# Side chain by side chain: a minibinder against SdpR

The starting design was a 67-residue minibinder, two helices joined by a loop, set against the transcriptional repressor SdpR from Enterobacterales. All structures and binding effects described here were computed, not measured.

Target sequence: MNENDIFKALADPTRRTIFDKLAAGSMNASALREGLHISQSAMSQHLAVLRNAGLVREAKQGRCVNYQVDPDGLAQIAQWLAKYRAWWPARIDALQTLLKDMDQ

Starting binder sequence: SSGARLIRVLVLLFQMASFYGRAMALIRRHRRENPPGPRPSARTMRALERLFNRLAAANRAFMEVTA

Predicted structure:
């Protein structure tokens, strides 16, 4: 489980767009490239980064390779979100108090 | 759109971590350079307030999207 790999994979705007497309439905690399002005080799590199982070996976269907969001990657994100959702309110309240104390 | 929601959540978390970290770094720098003395300058307090407001707004959006 490596949150850093997930953040690094989604730091790139193009990879965020690719992931968003796949979250709406499985598709092949040619369909993913629609509306993106990138080469086939660049798309292949982006997909490899997403796959290596555990966010997407391949499924062969005959002559085609389709991509889809990886359920294991989603489960890791859900666990991570639960941790940070509970963590942030206390940190923000503490910072607000600190700033008020400093401003006297 | 579940995929768009996930991406928005991750961006918001990155923003919150960034705003919080920048605010804490500025506070630590101030304390190191001005040990138990004056309150921060008006410029420093304005920068901290701006970072706090952005953090709070990002967290509010995060809580809404993940509700």
């Amino acid at each position: 489980m490596n949150e850093n790999d997930i953040f690094k994979a989604l730091a790139d705007p193009t990879r965020r767009t690719i992931f968003d497309k796949l979250a709406a439905g499985s598709m092949n690399a040619s369909a993913l490239r629609e509306g993106l002005h990138i080469s086939q080799s660049a798309m292949s590199q982006h997909l490899a980064v997403l796959r290596n982070a555990g966010l997407v996976r391949e499924a062969k269907q005959g002559r085609c390779v389709n991509y889809q969001v990886d359920p294991d990657g989603l489960a890791q994100i859900a666990q991570w979100l639960a941790k940070y959702r509970a963590w942030w309110p206390a940190r923000i309240d503490a910072l607000q108090t600190l700033l008020k104390d400093m401003d006297q | 759109s579940s995929g768009a929601r996930l991406i928005r959540v991750l961006v918001l978390l990155f923003q919150m971590a960034s705003f919080y970290g920048r605010a804490m770094a500025l506070i630590r720098r101030h304390r190191r350079e001005n040990p138990p003395g004056p309150r921060p300058s008006a410029r420093t307090m304005r920068a901290l307030e701006r970072l706090f407001n952005r953090l709070a707004a990002a967290n509010r959006a995060f809580m809404e999207v993940t509700a």

The binder's first helix began near target R16, F19 and D20, then ran along a hydrophobic stretch from target I77 to M102. In the loop, binder R39 formed a salt bridge with target D103. The second helix ran back alongside the first, placing binder F52 against target I92, L95, Q96 and L99, and ending beside target R85.

## Round 1: I to M at position 27

Substituting M for I at position 27, in the first helix, gave a predicted loss. Binder I27 had rested against target L98, L99 and M102. The variant could not be placed reliably on the target, so there were no new contacts to compare. A branched, fairly rigid isoleucine may suit this hydrophobic patch better than a flexible methionine. The starting design remained the current lead.

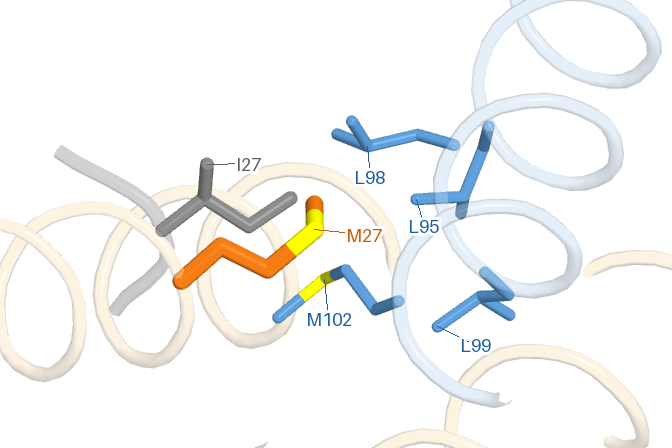
I to M at binder position 27, with the old side chain in gray, the new one in orange, and target L95, L98, L99 and M102 in blue. These views use one predicted model apiece and draw its polar contacts as dashes; only those that persist from model to model count as bonds in the text.

## Round 2: V to A at position 9

With V to A at position 9, in the first helix, the design ranked better and became the current lead. Both residues touched target L81, so alanine kept the contact with less bulk. The contacts alone did not explain the predicted gain. Alanine may have fitted a tight space more easily, and it generally favors a helix more than valine does.

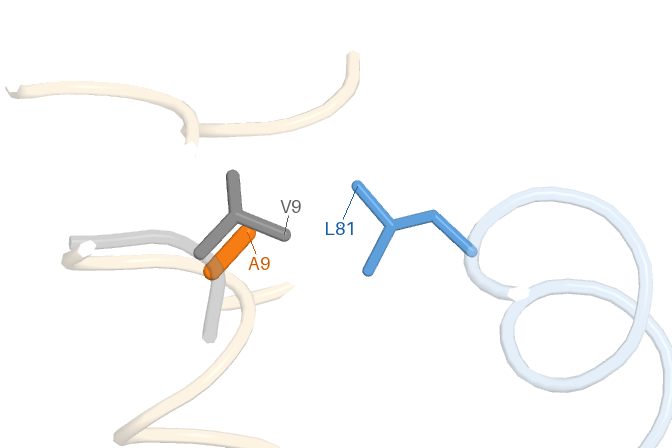
V to A at binder position 9, beside target L81.

## Round 3: A to W at position 9

Predicted affinity fell with A to W at the same position. Despite its much larger surface, tryptophan found no partner beyond target L81. Alanine had now outranked two bigger residues, which suggested that there was little room here. The current lead kept A9.

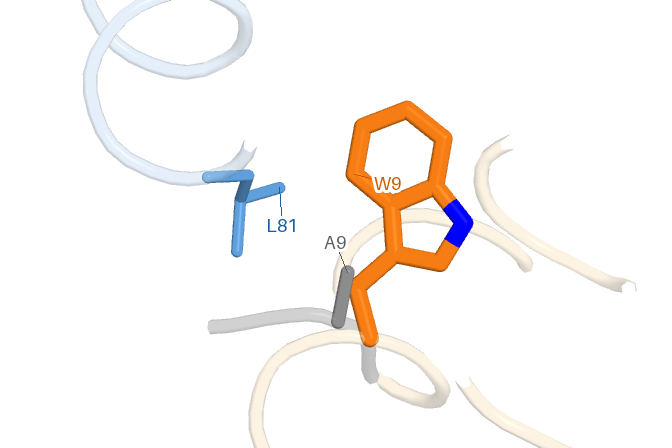
A to W at binder position 9, beside target L81.

## Round 4: M to N at position 63

M to N at position 63, late in the second helix, left the ranking about the same. Methionine had lain against target R85 and P89, with a backbone hydrogen bond to R85. The shorter, polar asparagine kept only the packing against R85, while elsewhere binder L10 reached target F7. These changes may have offset each other, or each may have mattered little. M63 stayed in the current lead.

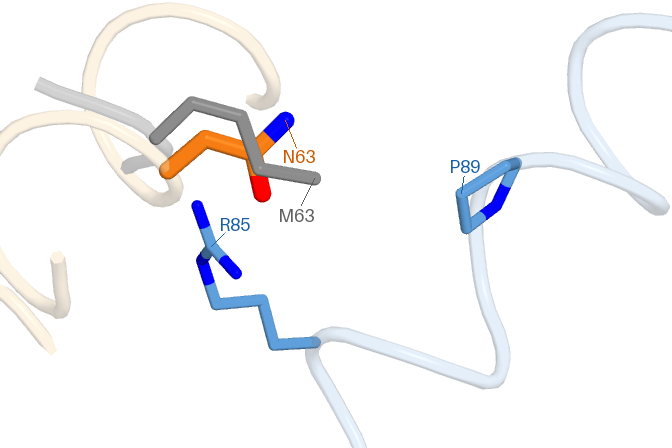
M to N at binder position 63, with target R85 and P89.

## Round 5: I to L at position 7

The predicted effect of I to L at position 7, early in the first helix, was neutral. In the current lead, isoleucine touched target R16, F19 and D20, and leucine kept R16 and D20. Binder L6 picked up target L81, while binder A4 lost its backbone hydrogen bond to target D20. Exchanging aliphatic side chains of equal size apparently just redistributed contacts, and binder I7 was retained.

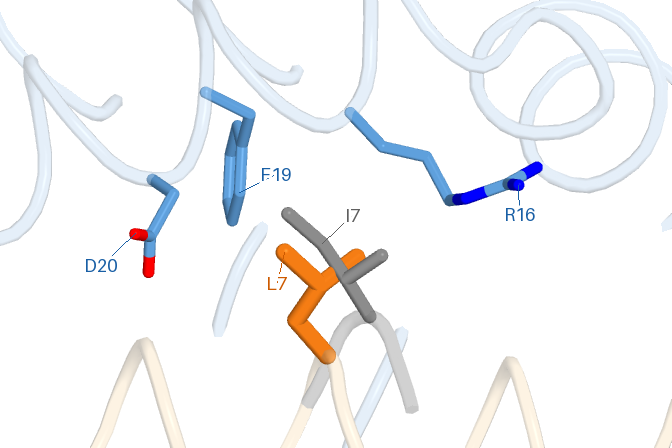
I to L at binder position 7, with target R16, F19 and D20.

## Round 6: L to F at position 13

Changing L to F at position 13, in the first helix, brought no clear predicted gain or loss. Leucine touched only target Y84 in the current lead, whereas phenylalanine also reached target W80, L81 and W88. Binder L6 gained target L74 and A78, and binder I7 traded target R16 for A23. However, binder A9 parted from target L81, and binder A4 lost its hydrogen bond to target D20. The ring seemed to win its aromatic neighbors at the expense of other contacts, and it was not carried forward.

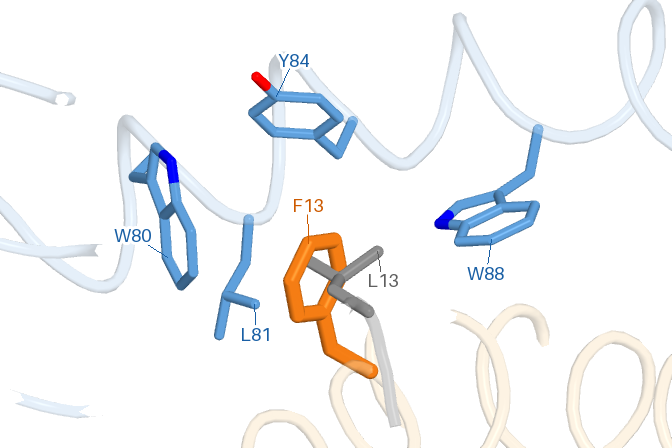
L to F at binder position 13, among target W80, L81, Y84 and W88.

## Round 7: R to G at position 31

The variant with R to G at position 31, late in the first helix, ranked level with the current lead. Arginine had only grazed target L98, and glycine made no lasting contact. There was probably little interaction to lose, and even glycine's tendency to loosen helices carried no evident cost. Binder R31 was kept.

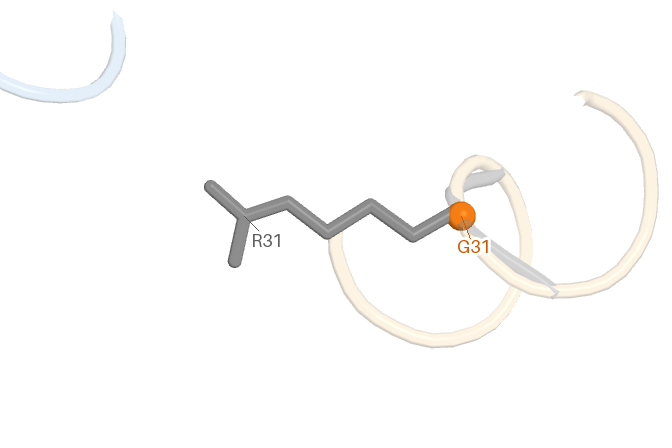
R to G at binder position 31, with the old binder overlaid on the new pose and no target residue near enough to draw.

## Round 8: M to I at position 16

Predicted affinity held steady after M to I at position 16, midway along the first helix. Isoleucine met target W88, as methionine had. Elsewhere, binder L10, L55 and M63 lost touch with target W80, W88 and P89, respectively. Those contacts may have been marginal, since the ranking did not follow them. The substitution was not adopted.

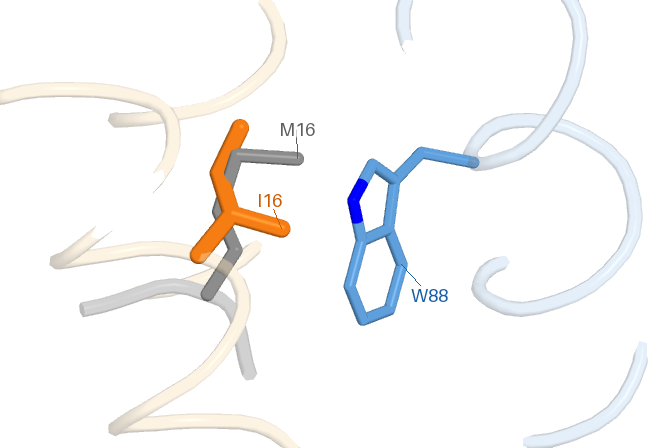
M to I at binder position 16, next to target W88.

## Round 9: M to V at position 16

M to V at position 16 made no appreciable difference to the ranking. The smaller valine still reached target W88, although binder L55 lost that residue and binder M63 lost target P89. The broad tryptophan ring thus appeared to accept several nonpolar shapes from position 16. The current lead kept M16.

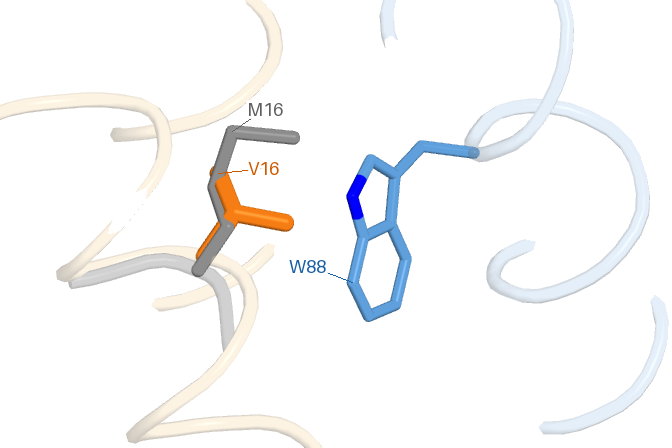
M to V at binder position 16, next to target W88.

## Round 10: R to Q at position 39

In the loop, R to Q at position 39 had a neutral predicted effect. Arginine had made both a salt bridge with target D103 and a hydrogen bond to its backbone. Glutamine preserved the backbone bond, replaced the salt bridge with another hydrogen bond, and also touched target Q104. An uncharged polar group seemed an adequate stand-in, but binder R39 remained.

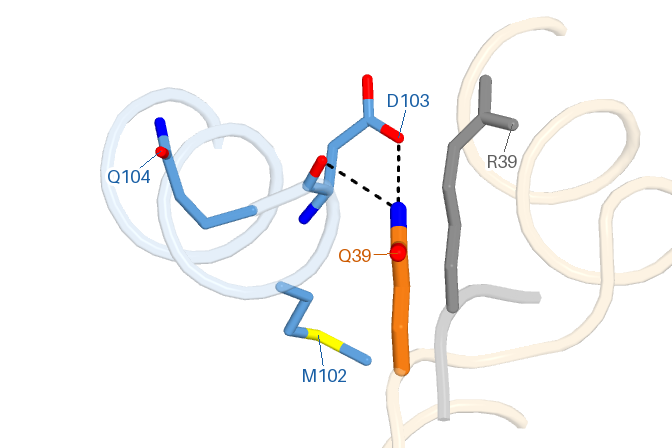
R to Q at binder position 39, with target M102, D103 and Q104.

## Round 11: G to A at position 3

After G to A at position 3, at the start of the first helix, the design ranked much as before. Glycine had only brushed target D20 and A23, while alanine settled against target F19 and D20. Meanwhile, binder I7 lost target F19 and binder A4 lost its hydrogen bond to target D20. The added methyl group probably exchanged one small benefit for another, and it was not kept.

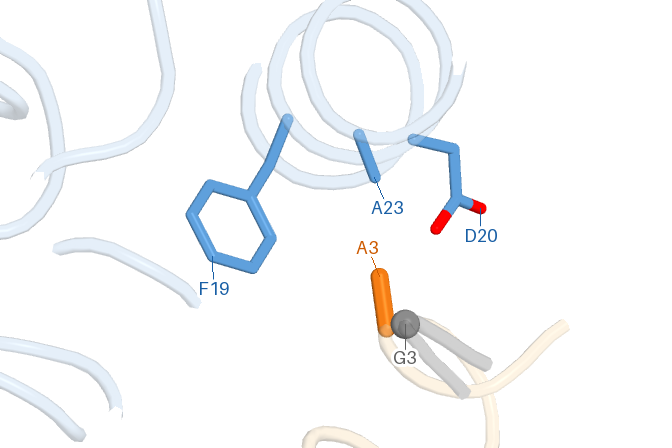
G to A at binder position 3, near target F19, D20 and A23.

## Round 12: V to L at position 11

V to L at position 11, in the first helix, left predicted affinity essentially unchanged. Valine had no consistent partner, and the longer leucine reached target R16. Leaning on a flexible, charged side chain may have buried too little nonpolar surface to matter. The current lead retained V11.

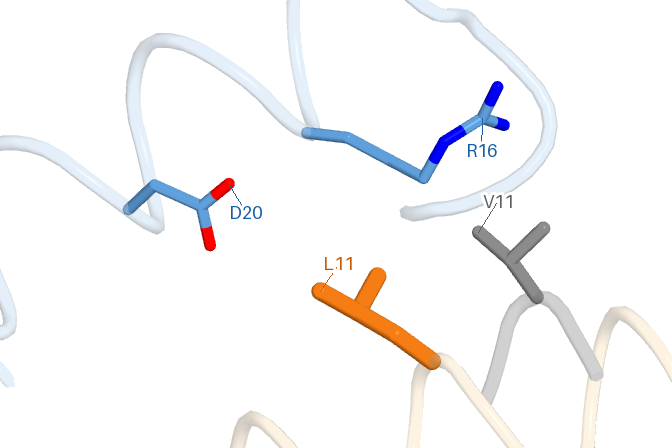
V to L at binder position 11, with target R16 and D20.

## Round 13: G to F at position 3

For G to F at position 3, the predicted effect was negligible. The ring found no stable contact with the target, and binder A4 again lost its hydrogen bond to target D20. Glycine, alanine and phenylalanine all ranked alike, suggesting that the side chain here contributed little. Binder G3 stayed.

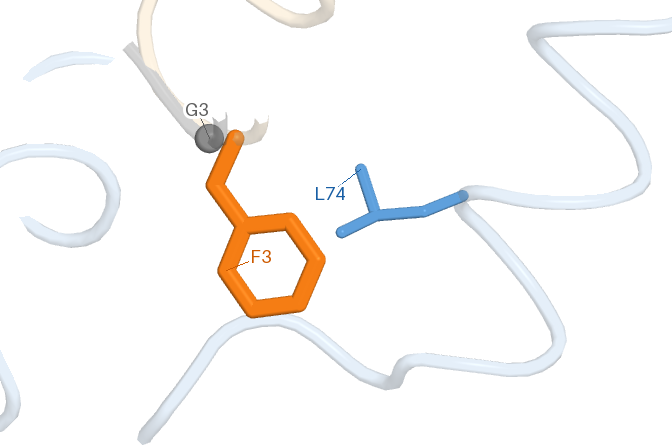
G to F at binder position 3, with target L74 drawn and the old binder overlaid on the new pose.

## Round 14: I to F at position 7

I to F at position 7 produced a large predicted gain. Isoleucine had touched target R16, F19 and D20. Phenylalanine kept R16 and reached a hydrophobic patch formed by the target's own F7, L10 and A11. Binder L6 also gained target L10, and binder S2 and G3 took over from A4 in making backbone hydrogen bonds to target D20. Binder A9 lost contact with target L81.

Since leucine had been neutral here, hydrophobicity alone seemed insufficient. The longer, flat ring probably filled a space that neither aliphatic residue could reach, and the resettled start of the helix may have helped. This variant, carrying A9 and F7, became the current lead.

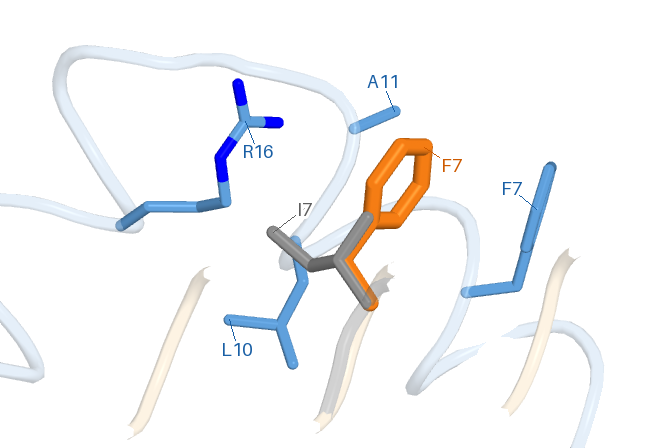
I to F at binder position 7, with target F7, L10, A11 and R16 drawn and the old binder overlaid on the new pose.

## Round 15: R to K at position 39

The ranking hardly moved with R to K at position 39. In the current lead, arginine touched target D103 and hydrogen-bonded to its backbone, though without the earlier salt bridge. Lysine gave up those contacts and lay against target Q104. Together with the glutamine result, this suggested that the loop's exact link to the target was unimportant. Binder R39 was kept.

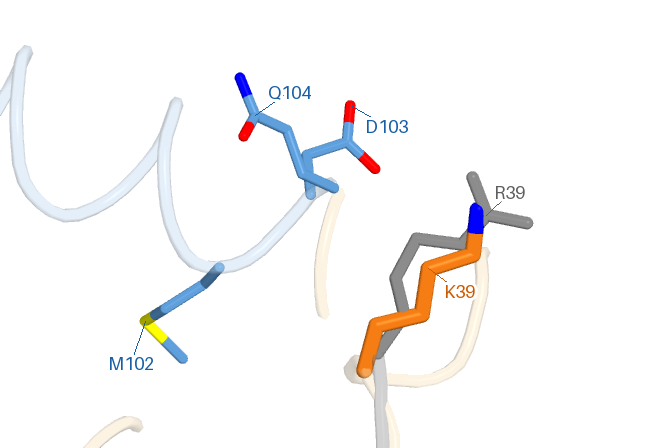
R to K at binder position 39, with target M102, D103 and Q104.

## Round 16: F to R at position 14

Predicted affinity rose with F to R at position 14, in the first helix. Phenylalanine had rested against target F7. Arginine maintained that contact and added a hydrogen bond to target N4. Its long aliphatic stem and polar tip plausibly suited the boundary between a hydrophobic patch and its polar rim. The substitution was carried into the current lead.

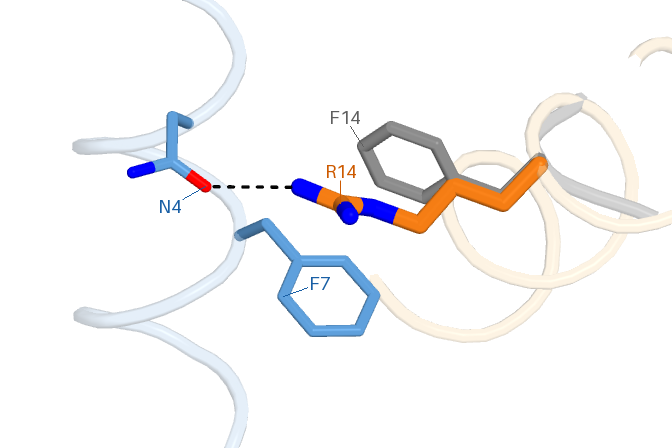
F to R at binder position 14, with target N4 and F7.

## The final design

The best design combined V to A at position 9, I to F at position 7 and F to R at position 14. It ranked far better than the start, and its interface was predicted with confidence.

Final binder sequence: SSGARLFRALVLLRQMASFYGRAMALIRRHRRENPPGPRPSARTMRALERLFNRLAAANRAFMEVTA

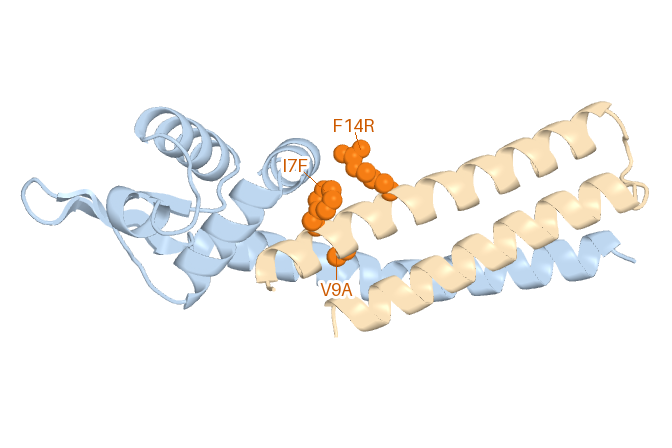
The whole final complex, with the target in pale blue, the binder in pale orange and the side chains that differ from the start as orange spheres.

## What SdpR wants from a binder

The predictions most strongly favored phenylalanine at binder position 7, reaching target F7, L10 and A11. They also favored a small residue at binder position 9, near target L81, and arginine at position 14, able both to lie against target F7 and to hydrogen-bond to target N4.

The rest of the modelled interface was largely hydrophobic. Binder L6, L10, L13, M16, Y20 and I27 lined the first helix, and L48, F52, L55 and F62 the second, with hydrogen bonds from binder M63 and T66 to target R85. Isoleucine was preferred over methionine at position 27, while positions 13 and 16 accepted other nonpolar residues. Many of the remaining positions were never varied, so their importance was inferred only from contacts.

The predictions argued against bulk at binder position 9 and methionine at position 27, and were indifferent to the substitutions tried at positions 3, 11, 31, 39 and 63. Extra contacts alone were not enough: the predictions favored side chains whose size, shape and polarity appeared to match the particular patch of target they faced.